Designing a nanobody against nucleoid-associated protein FJZ97_02350

The target is nucleoid-associated protein FJZ97_02350 from a Chloroflexota bacterium.

Target sequence: MLSQVQRMQAELAQAQADLADQTIEASAGGGAVKVVMTGTQECRSITIDPGLLQSGDTGMVQDLVLLAVNQAIRDSQLLAARRLGPLTGGLAP

Starting nanobody, numbered sequentially along the chain: QVQLVESGGGLVQPGGSLRLSCAASGITFSRYIVGWYRQAPGKQRELVARSVTASAIAYADSVKGRFTISRDNDKSTVYLQMNSLKPEDTAVYYCNIIPIFAANPEEDQSWGQGTQVTVSS

Folding the sequences together gives this model.
């Protein structure tokens, strides 16, 4: 019945809306840089320890931010896979 | 593999002080997160103090104001000055280092063998 397709579409839309409100936190440099990201990969915040900035090592700060952001992307993808897997019969292998 | 050697543990009365040292040979600490953890009998290992840089330092709430972590990057040595010691500080203290850019901190970290600190009358 075509209504079953419409029900599946509604459930997927709700899961996407839920993921947009769910967050993960990733970190690098022992917590000196933290990134909060949604399940839909919107970056909500980046926190940098002021003591790290006082070191004057711009390259270190940039590299730690890169590490934290990339980890947040991976964690966000995992969050989305866990949420969407039951609805799509294990879409991710 | 980096080898870490802790020293400075021992028996001390409540209110006393100890200074722990952890030395590593052949590396410079400037590219490492260095820290101290402790484990009391029957408890999980917990963070005591961590130094990412000389100015990026974190302490467990239970030791703030009493313990001070410091590092000498030229000597590849990290210290923990422990003042106003209490019986609840009794534990094995472990030195820990992690490369600051490690992709897999759990696999890339190194631990010392531990030094016993006992605070008792």
């Amino acid at each position: 019945m075509l209504s079953q397709v419409q029900r599946m579409q509604a459930e997927l839309a709700q899961a996407q809306a839920d993921l947009a409100d769910q967050t993960i936190e990733a970190s690098a440099g022992g917590g000196a840089v933290k990134v909060v990201m949604t399940g839909t990969q919107e970056c909500r915040s980046i926190t940098i320890d002021p003591g790290l900035l006082q070191s004057g090592d711009t390259g270190m700060v940039q590299d730690l931010v890169l590490l934290a952001v990339n980890q947040a992307i991976r964690d966000s993808q995992l969050l989305a896979a866990r949420r969407l897997g039951p609805l799509t019969g294990g879409l991710a292998p | 593999q980096v080898q870490l050697v802790e020293s400075g543990g021992g028996l001390v009365q409540p209110g006393g002080s100890l200074r722990l040292s952890c030395a590593a040979s052949g590396i410079t600490f400037s590219r490492y997160i260095v820290g101290w953890y402790r484990q009391a009998p029957g408890k999980q290992r917990e963070l005591v103090a961590r130094s990412v840089t000389a100015s990026a330092i974190a302490y467990a709430d239970s030791v703030k104001g009493r313990f001070t972590i410091s590092r000498d990057n030229d000597k590849s040595t990290v210290y923990l000055q422990m003042n106003s010691l209490k019986p609840e500080d009794t534990a094995v203290y472990y030195c820990n280092i992690i490369p600051i850019f490690a992709a897999n901190p759990e696999e890339d970290q190194s631990w010392g063998q531990g030094t016993q600190v006992t605070v008792s009358s």

All structures and binding outcomes described here come from computation rather than measurement.

1. The first trial makes three replacements in the nanobody: I to L at position 57, A to N at position 58 and A to V at position 103. The result is a better predicted binder and becomes the working design. None of the original residues touches the target steadily, nor does L57. In CDR2, N58 now grazes target G30 and D49, while V103 in CDR3 just reaches target L67. Longer side chains may be starting to fill gaps, but no single replacement can be credited.

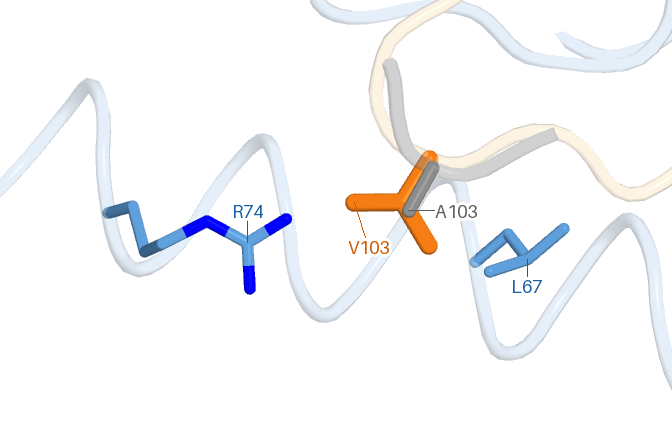
A to V at position 103 near target L67 and R74, with the old side chain gray, the new one orange and target residues blue. Here and below, any dashes link polar atoms that lie close in one sampled model; the text counts only contacts that most of the models share.

2. Replacing R to N at position 31, T to Q at position 53 and S to D at position 55 together gives a far poorer predicted binder. In the working design, binder R31 brushes target D57, T53 rests against target M60, and binder S55 hydrogen-bonds to the backbone of target G51. The variant cannot be placed reliably. Its added negative charge may suit this acidic surface badly, although the three effects are inseparable.

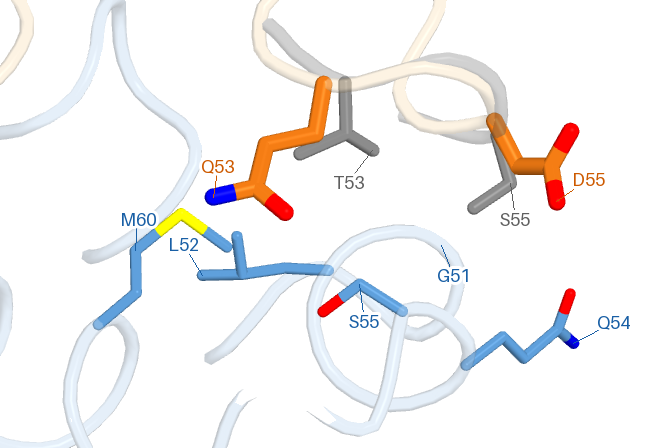
T to Q at position 53 and S to D at position 55, laid onto the earlier pose near target G51, L52, Q54, S55 and M60.

3. With I to P at position 98, the nanobody is a much poorer predicted binder. I98 has no steady target contact, yet the variant has no dependable pose. Proline restricts the backbone and lacks an amide hydrogen, so it plausibly distorts the base of CDR3.

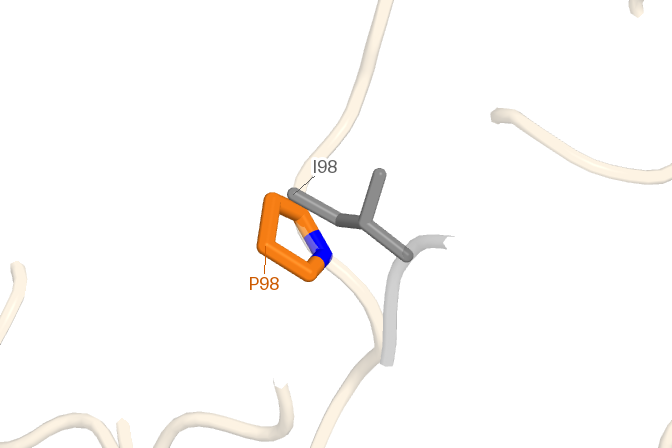
I to P at position 98, laid onto the earlier pose, with no target residue close enough to draw.

4. R to V at position 31, in CDR1, yields a poorer predicted binder. The arginine's light contact with target D57 disappears, and valine makes no steady contact of its own. Even a marginal positive charge near that aspartate may be useful.

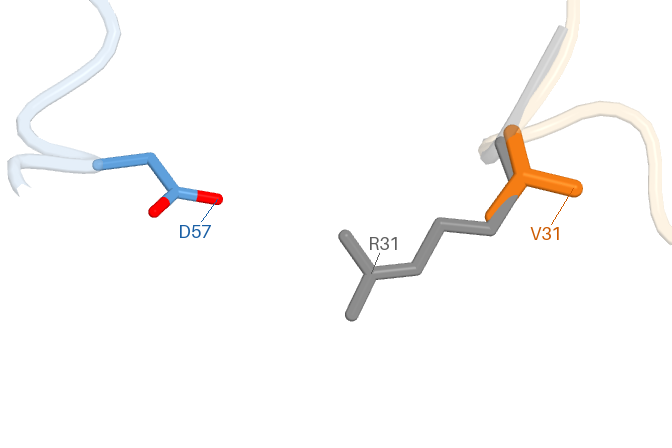
R to V at position 31, beside target D57.

5. A far poorer predicted binder follows from I to F at position 100. In CDR3, I100 lies against M60 and L64 on a target helix, whereas the phenylalanine variant finds no convincing placement. Both residues are hydrophobic, which suggests that the rigid ring is the wrong size or shape for this patch.

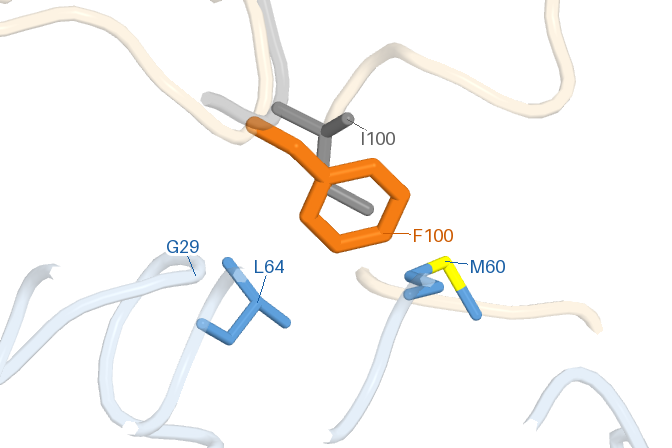
I to F at position 100, with target G29, M60 and L64.

6. I to T at position 33, in CDR1, produces a far better predicted binder and is carried forward. Isoleucine merely leans on target G29, while threonine hydrogen-bonds to its backbone and fits against both G29 and G30. A glycine loop exposes its backbone, which probably favors a small polar partner. The pose also shifts: binder R50 gains contact with target G31, A32 and D49, as binder V52 leaves G29 and A32 and binder T53 leaves M60. The gain may therefore reflect the whole rearrangement.

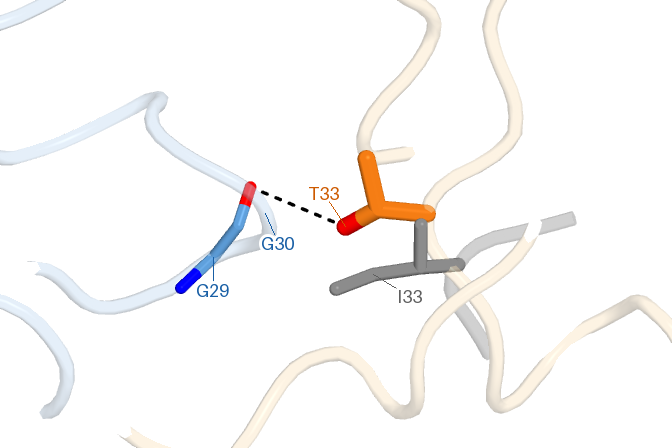
I to T at position 33, beside target G29 and G30.

7. The variant with P to M at position 105 is a better predicted binder and takes over as the working design. Proline has no steady contact, but methionine extends from CDR3 to lie against target G30. The added contact, a freer backbone, or both could account for the improvement.

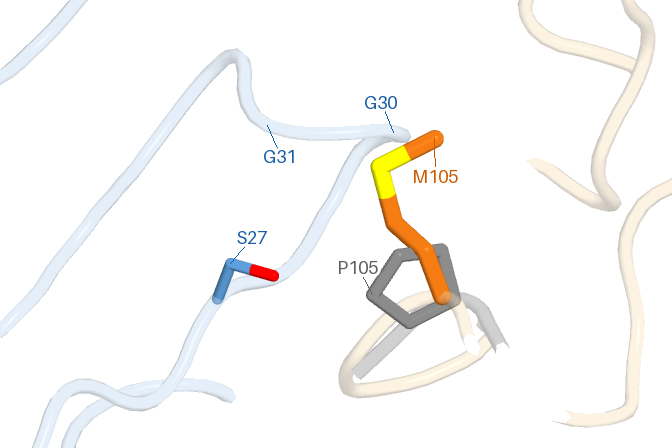
P to M at position 105, with target S27, G30 and G31.

8. Replacing I to S at position 100 makes the nanobody a poorer predicted binder. Serine keeps this position's backbone hydrogen bond to target G29 but loses the contact with target M60. Binder N58 also loses its hydrogen bond to target D49, and binder M105 leaves G30. New contacts from binder V52, I98 and F101, to M60, G30 and D63 respectively, evidently do not compensate. Taken with trial 5, this suggests that a medium-sized aliphatic side chain fits best.

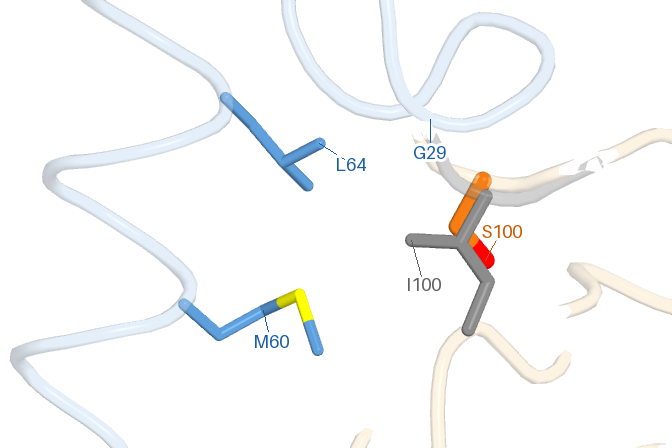
I to S at position 100, with target G29, M60 and L64.

9. S to A at position 55 gives an essentially equivalent predicted binder, and serine stays. In the present pose, either CDR2 residue only skims the target's G51 and S55, so the hydroxyl appears dispensable.

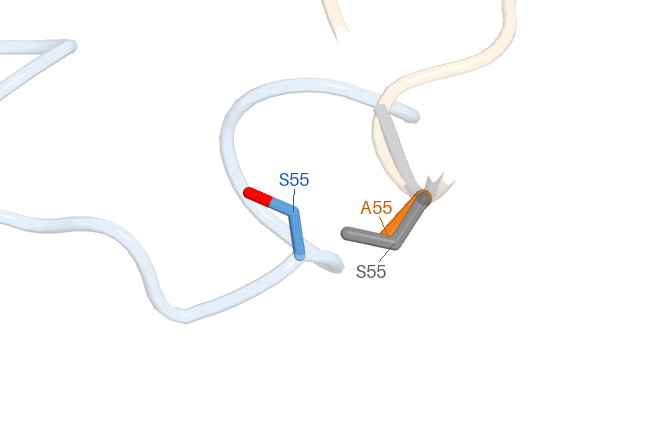
S to A at binder position 55, beside the target's S55.

10. After M to Q at position 105, the nanobody is neither a better nor a poorer predicted binder, and methionine is retained. Glutamine preserves the contact with target G30 and adds a hydrogen bond to its backbone. That bond may only repay the cost of taking an amide out of water; reach seems to matter more here than polarity.

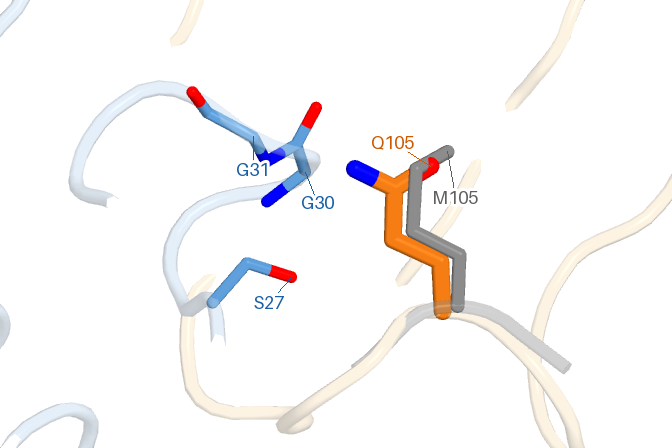
M to Q at position 105, with target S27, G30 and G31.

11. This trial combines R to T at position 50, I to Q at position 98 and M to H at position 105, and the product is a far poorer predicted binder. R50, in CDR2, forms a salt bridge with target D49, hydrogen-bonds to the G30 backbone and lies along G31 and A32; threonine retains only a faint touch on D49. Binder Q98 sits closer against G30 than isoleucine does, but H105 has no steady contact, and binder N58 loses its bond to D49. Removing the arginine is the likeliest cause, though it is not tested alone.

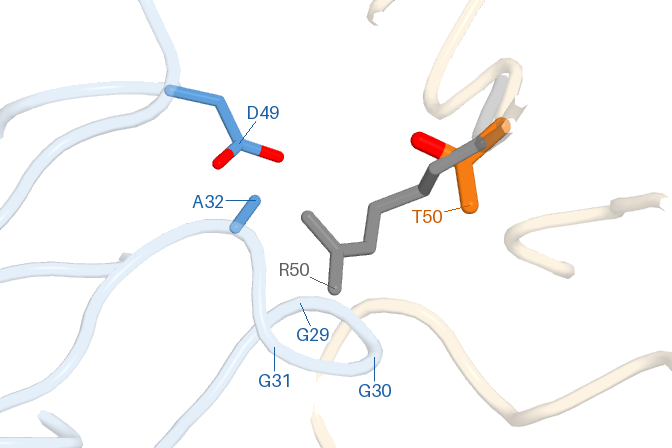
R to T at position 50, with target G29, G30, G31, A32 and D49.

12. T to E at position 33 results in a much poorer predicted binder. Threonine's close fit to target G29 and G30, including its hydrogen bond, gives way to a complex with no reliable pose. Glutamate is longer, is charged and cannot ordinarily donate a hydrogen bond, all likely drawbacks against this loop.

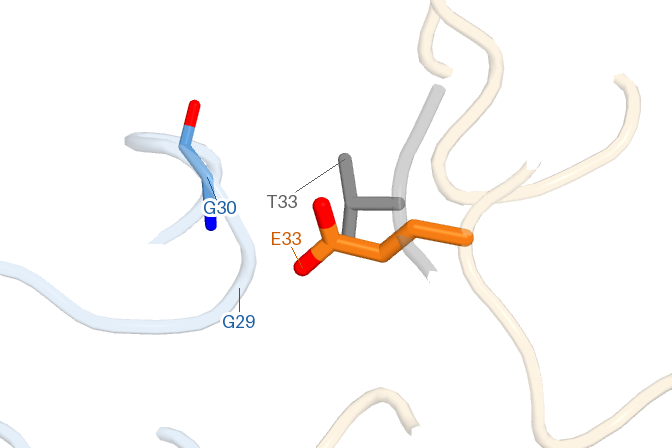
T to E at position 33, beside target G29 and G30.

13. With S to N at position 55, the variant is a comparable predicted binder and is not adopted. Asparagine makes the same glancing contacts with the target's G51 and S55. As in trial 9, this peripheral site seems tolerant of small neutral residues.

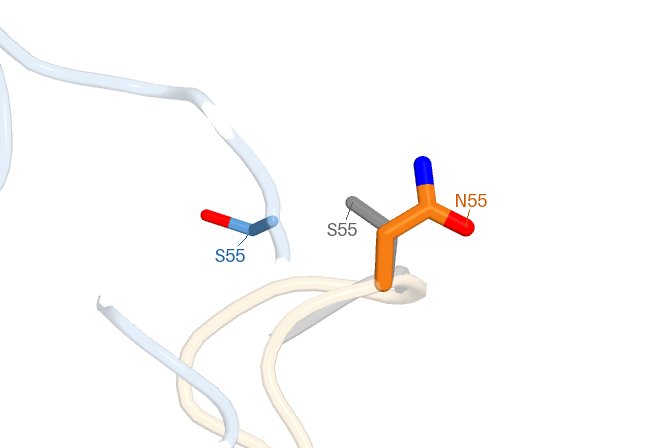
S to N at binder position 55, beside the target's S55.

14. A to D at position 102, in CDR3, leaves the nanobody about as good a predicted binder, and alanine is kept. Both residues lightly touch target S27, A28 and G29. Binder N104 loses its hydrogen bonds to target S27 and D75, so the contacts do not explain the unchanged outcome.

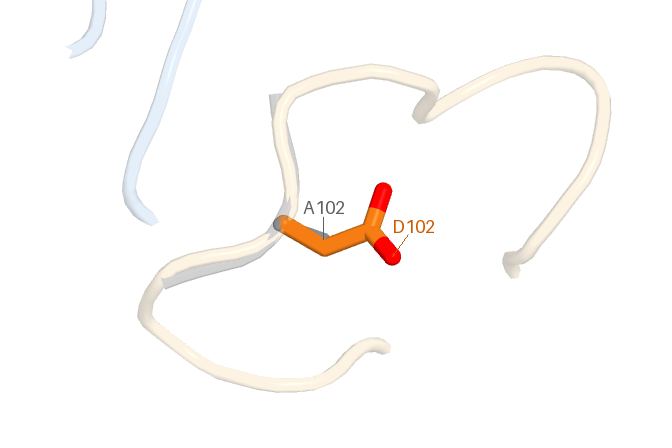
A to D at position 102, with no target residue close enough to draw.

15. The nanobody becomes a far poorer predicted binder with N to V at position 58. Valine still meets target D49 but cannot supply asparagine's hydrogen bond. Binder R50 also loses its close fit against A32 and D49, while binder I98 settles against G30. The amide probably both satisfies the aspartate and helps to position the arginine.

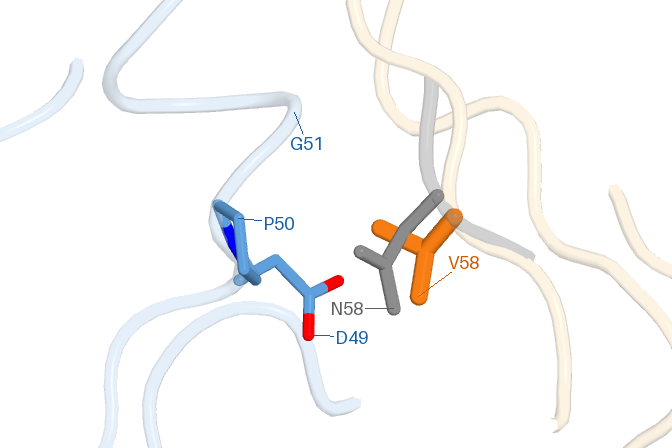
N to V at position 58, with target D49, P50 and G51.

16. Together, A to S at position 54, I to P at position 98 and F to Y at position 101 give a much poorer predicted binder. Beforehand, binder A54 has no steady contact, I98 grazes target G30, and F101 covers target M60, L64 and L67; afterwards, no trustworthy pose emerges. The proline alone has a similar effect in trial 3, so little can be inferred about serine or tyrosine.

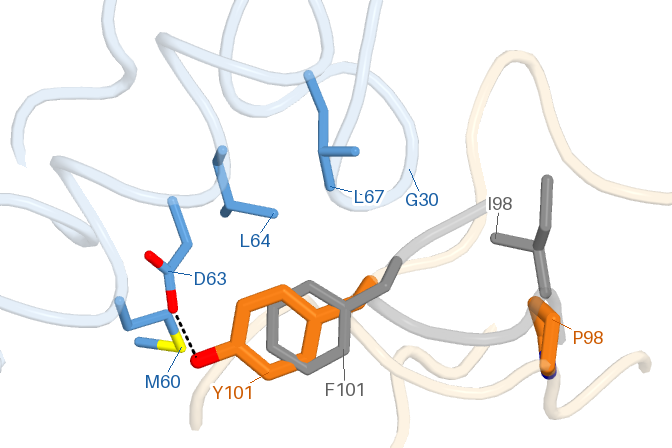
F to Y at position 101 and I to P at position 98, with target G30, M60, D63, L64 and L67.

17. Combining I to S at position 98, V to H at position 103 and M to Y at position 105 yields a poorer predicted binder. S98 and Y105 keep their predecessors' contacts with target G30, while H103 stays against target L67 and Q71 and adds a hydrogen bond to Q71. Binder T53 and F101 gain contact with target M60 and D63 respectively, but N104 loses hydrogen bonds to target S27 and D75. Since such losses are tolerated in trial 14, the cause remains unclear.

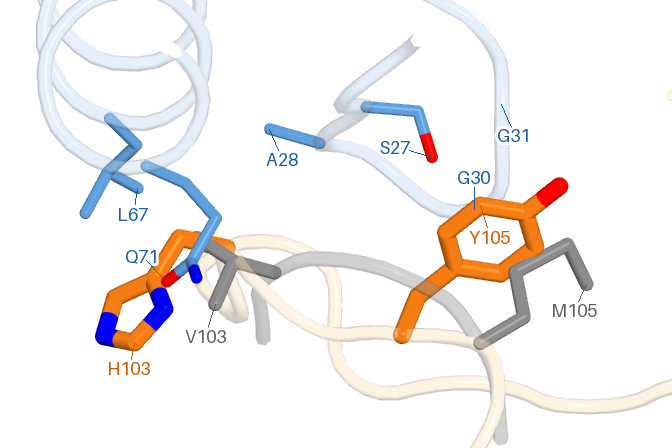
V to H at position 103 and M to Y at position 105, with target S27, A28, G30, G31, L67 and Q71.

The best design overall is that of trial 7, carrying T33, L57, N58, V103 and M105. It is a far better predicted binder than the starting nanobody, with a moderately confident modelled interface.

Final sequence: QVQLVESGGGLVQPGGSLRLSCAASGITFSRYTVGWYRQAPGKQRELVARSVTASALNYADSVKGRFTISRDNDKSTVYLQMNSLKPEDTAVYYCNIIPIFAVNMEEDQSWGQGTQVTVSS

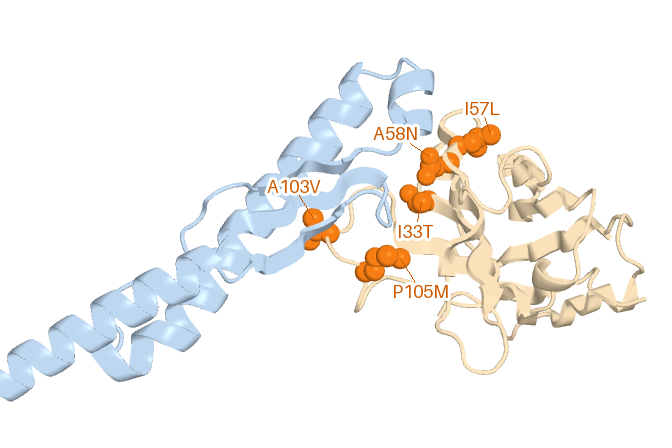
The final complex, with the target pale blue, the binder pale orange and side chains that differ from the start as orange spheres.

The predictions favor a binder that engages three features of this target. At the glycine loop, G29 to G31, they favor a small hydrogen-bonding residue at binder position 33 and a long, flexible one, methionine or glutamine, at 105. At target D49, they favor arginine at binder position 50 alongside asparagine at 58. On the helix bearing target M60, L64 and L67, they favor hydrophobic cover from binder I100, F101 and V103, with the clearest evidence for isoleucine at 100. Binder R31 appears worth keeping, whereas positions 55 and 102 allow some variation. The replacements to avoid are proline at 98, glutamate at 33, valine at 31 or 58, phenylalanine or serine at 100 and, probably, any that removes the arginine at 50.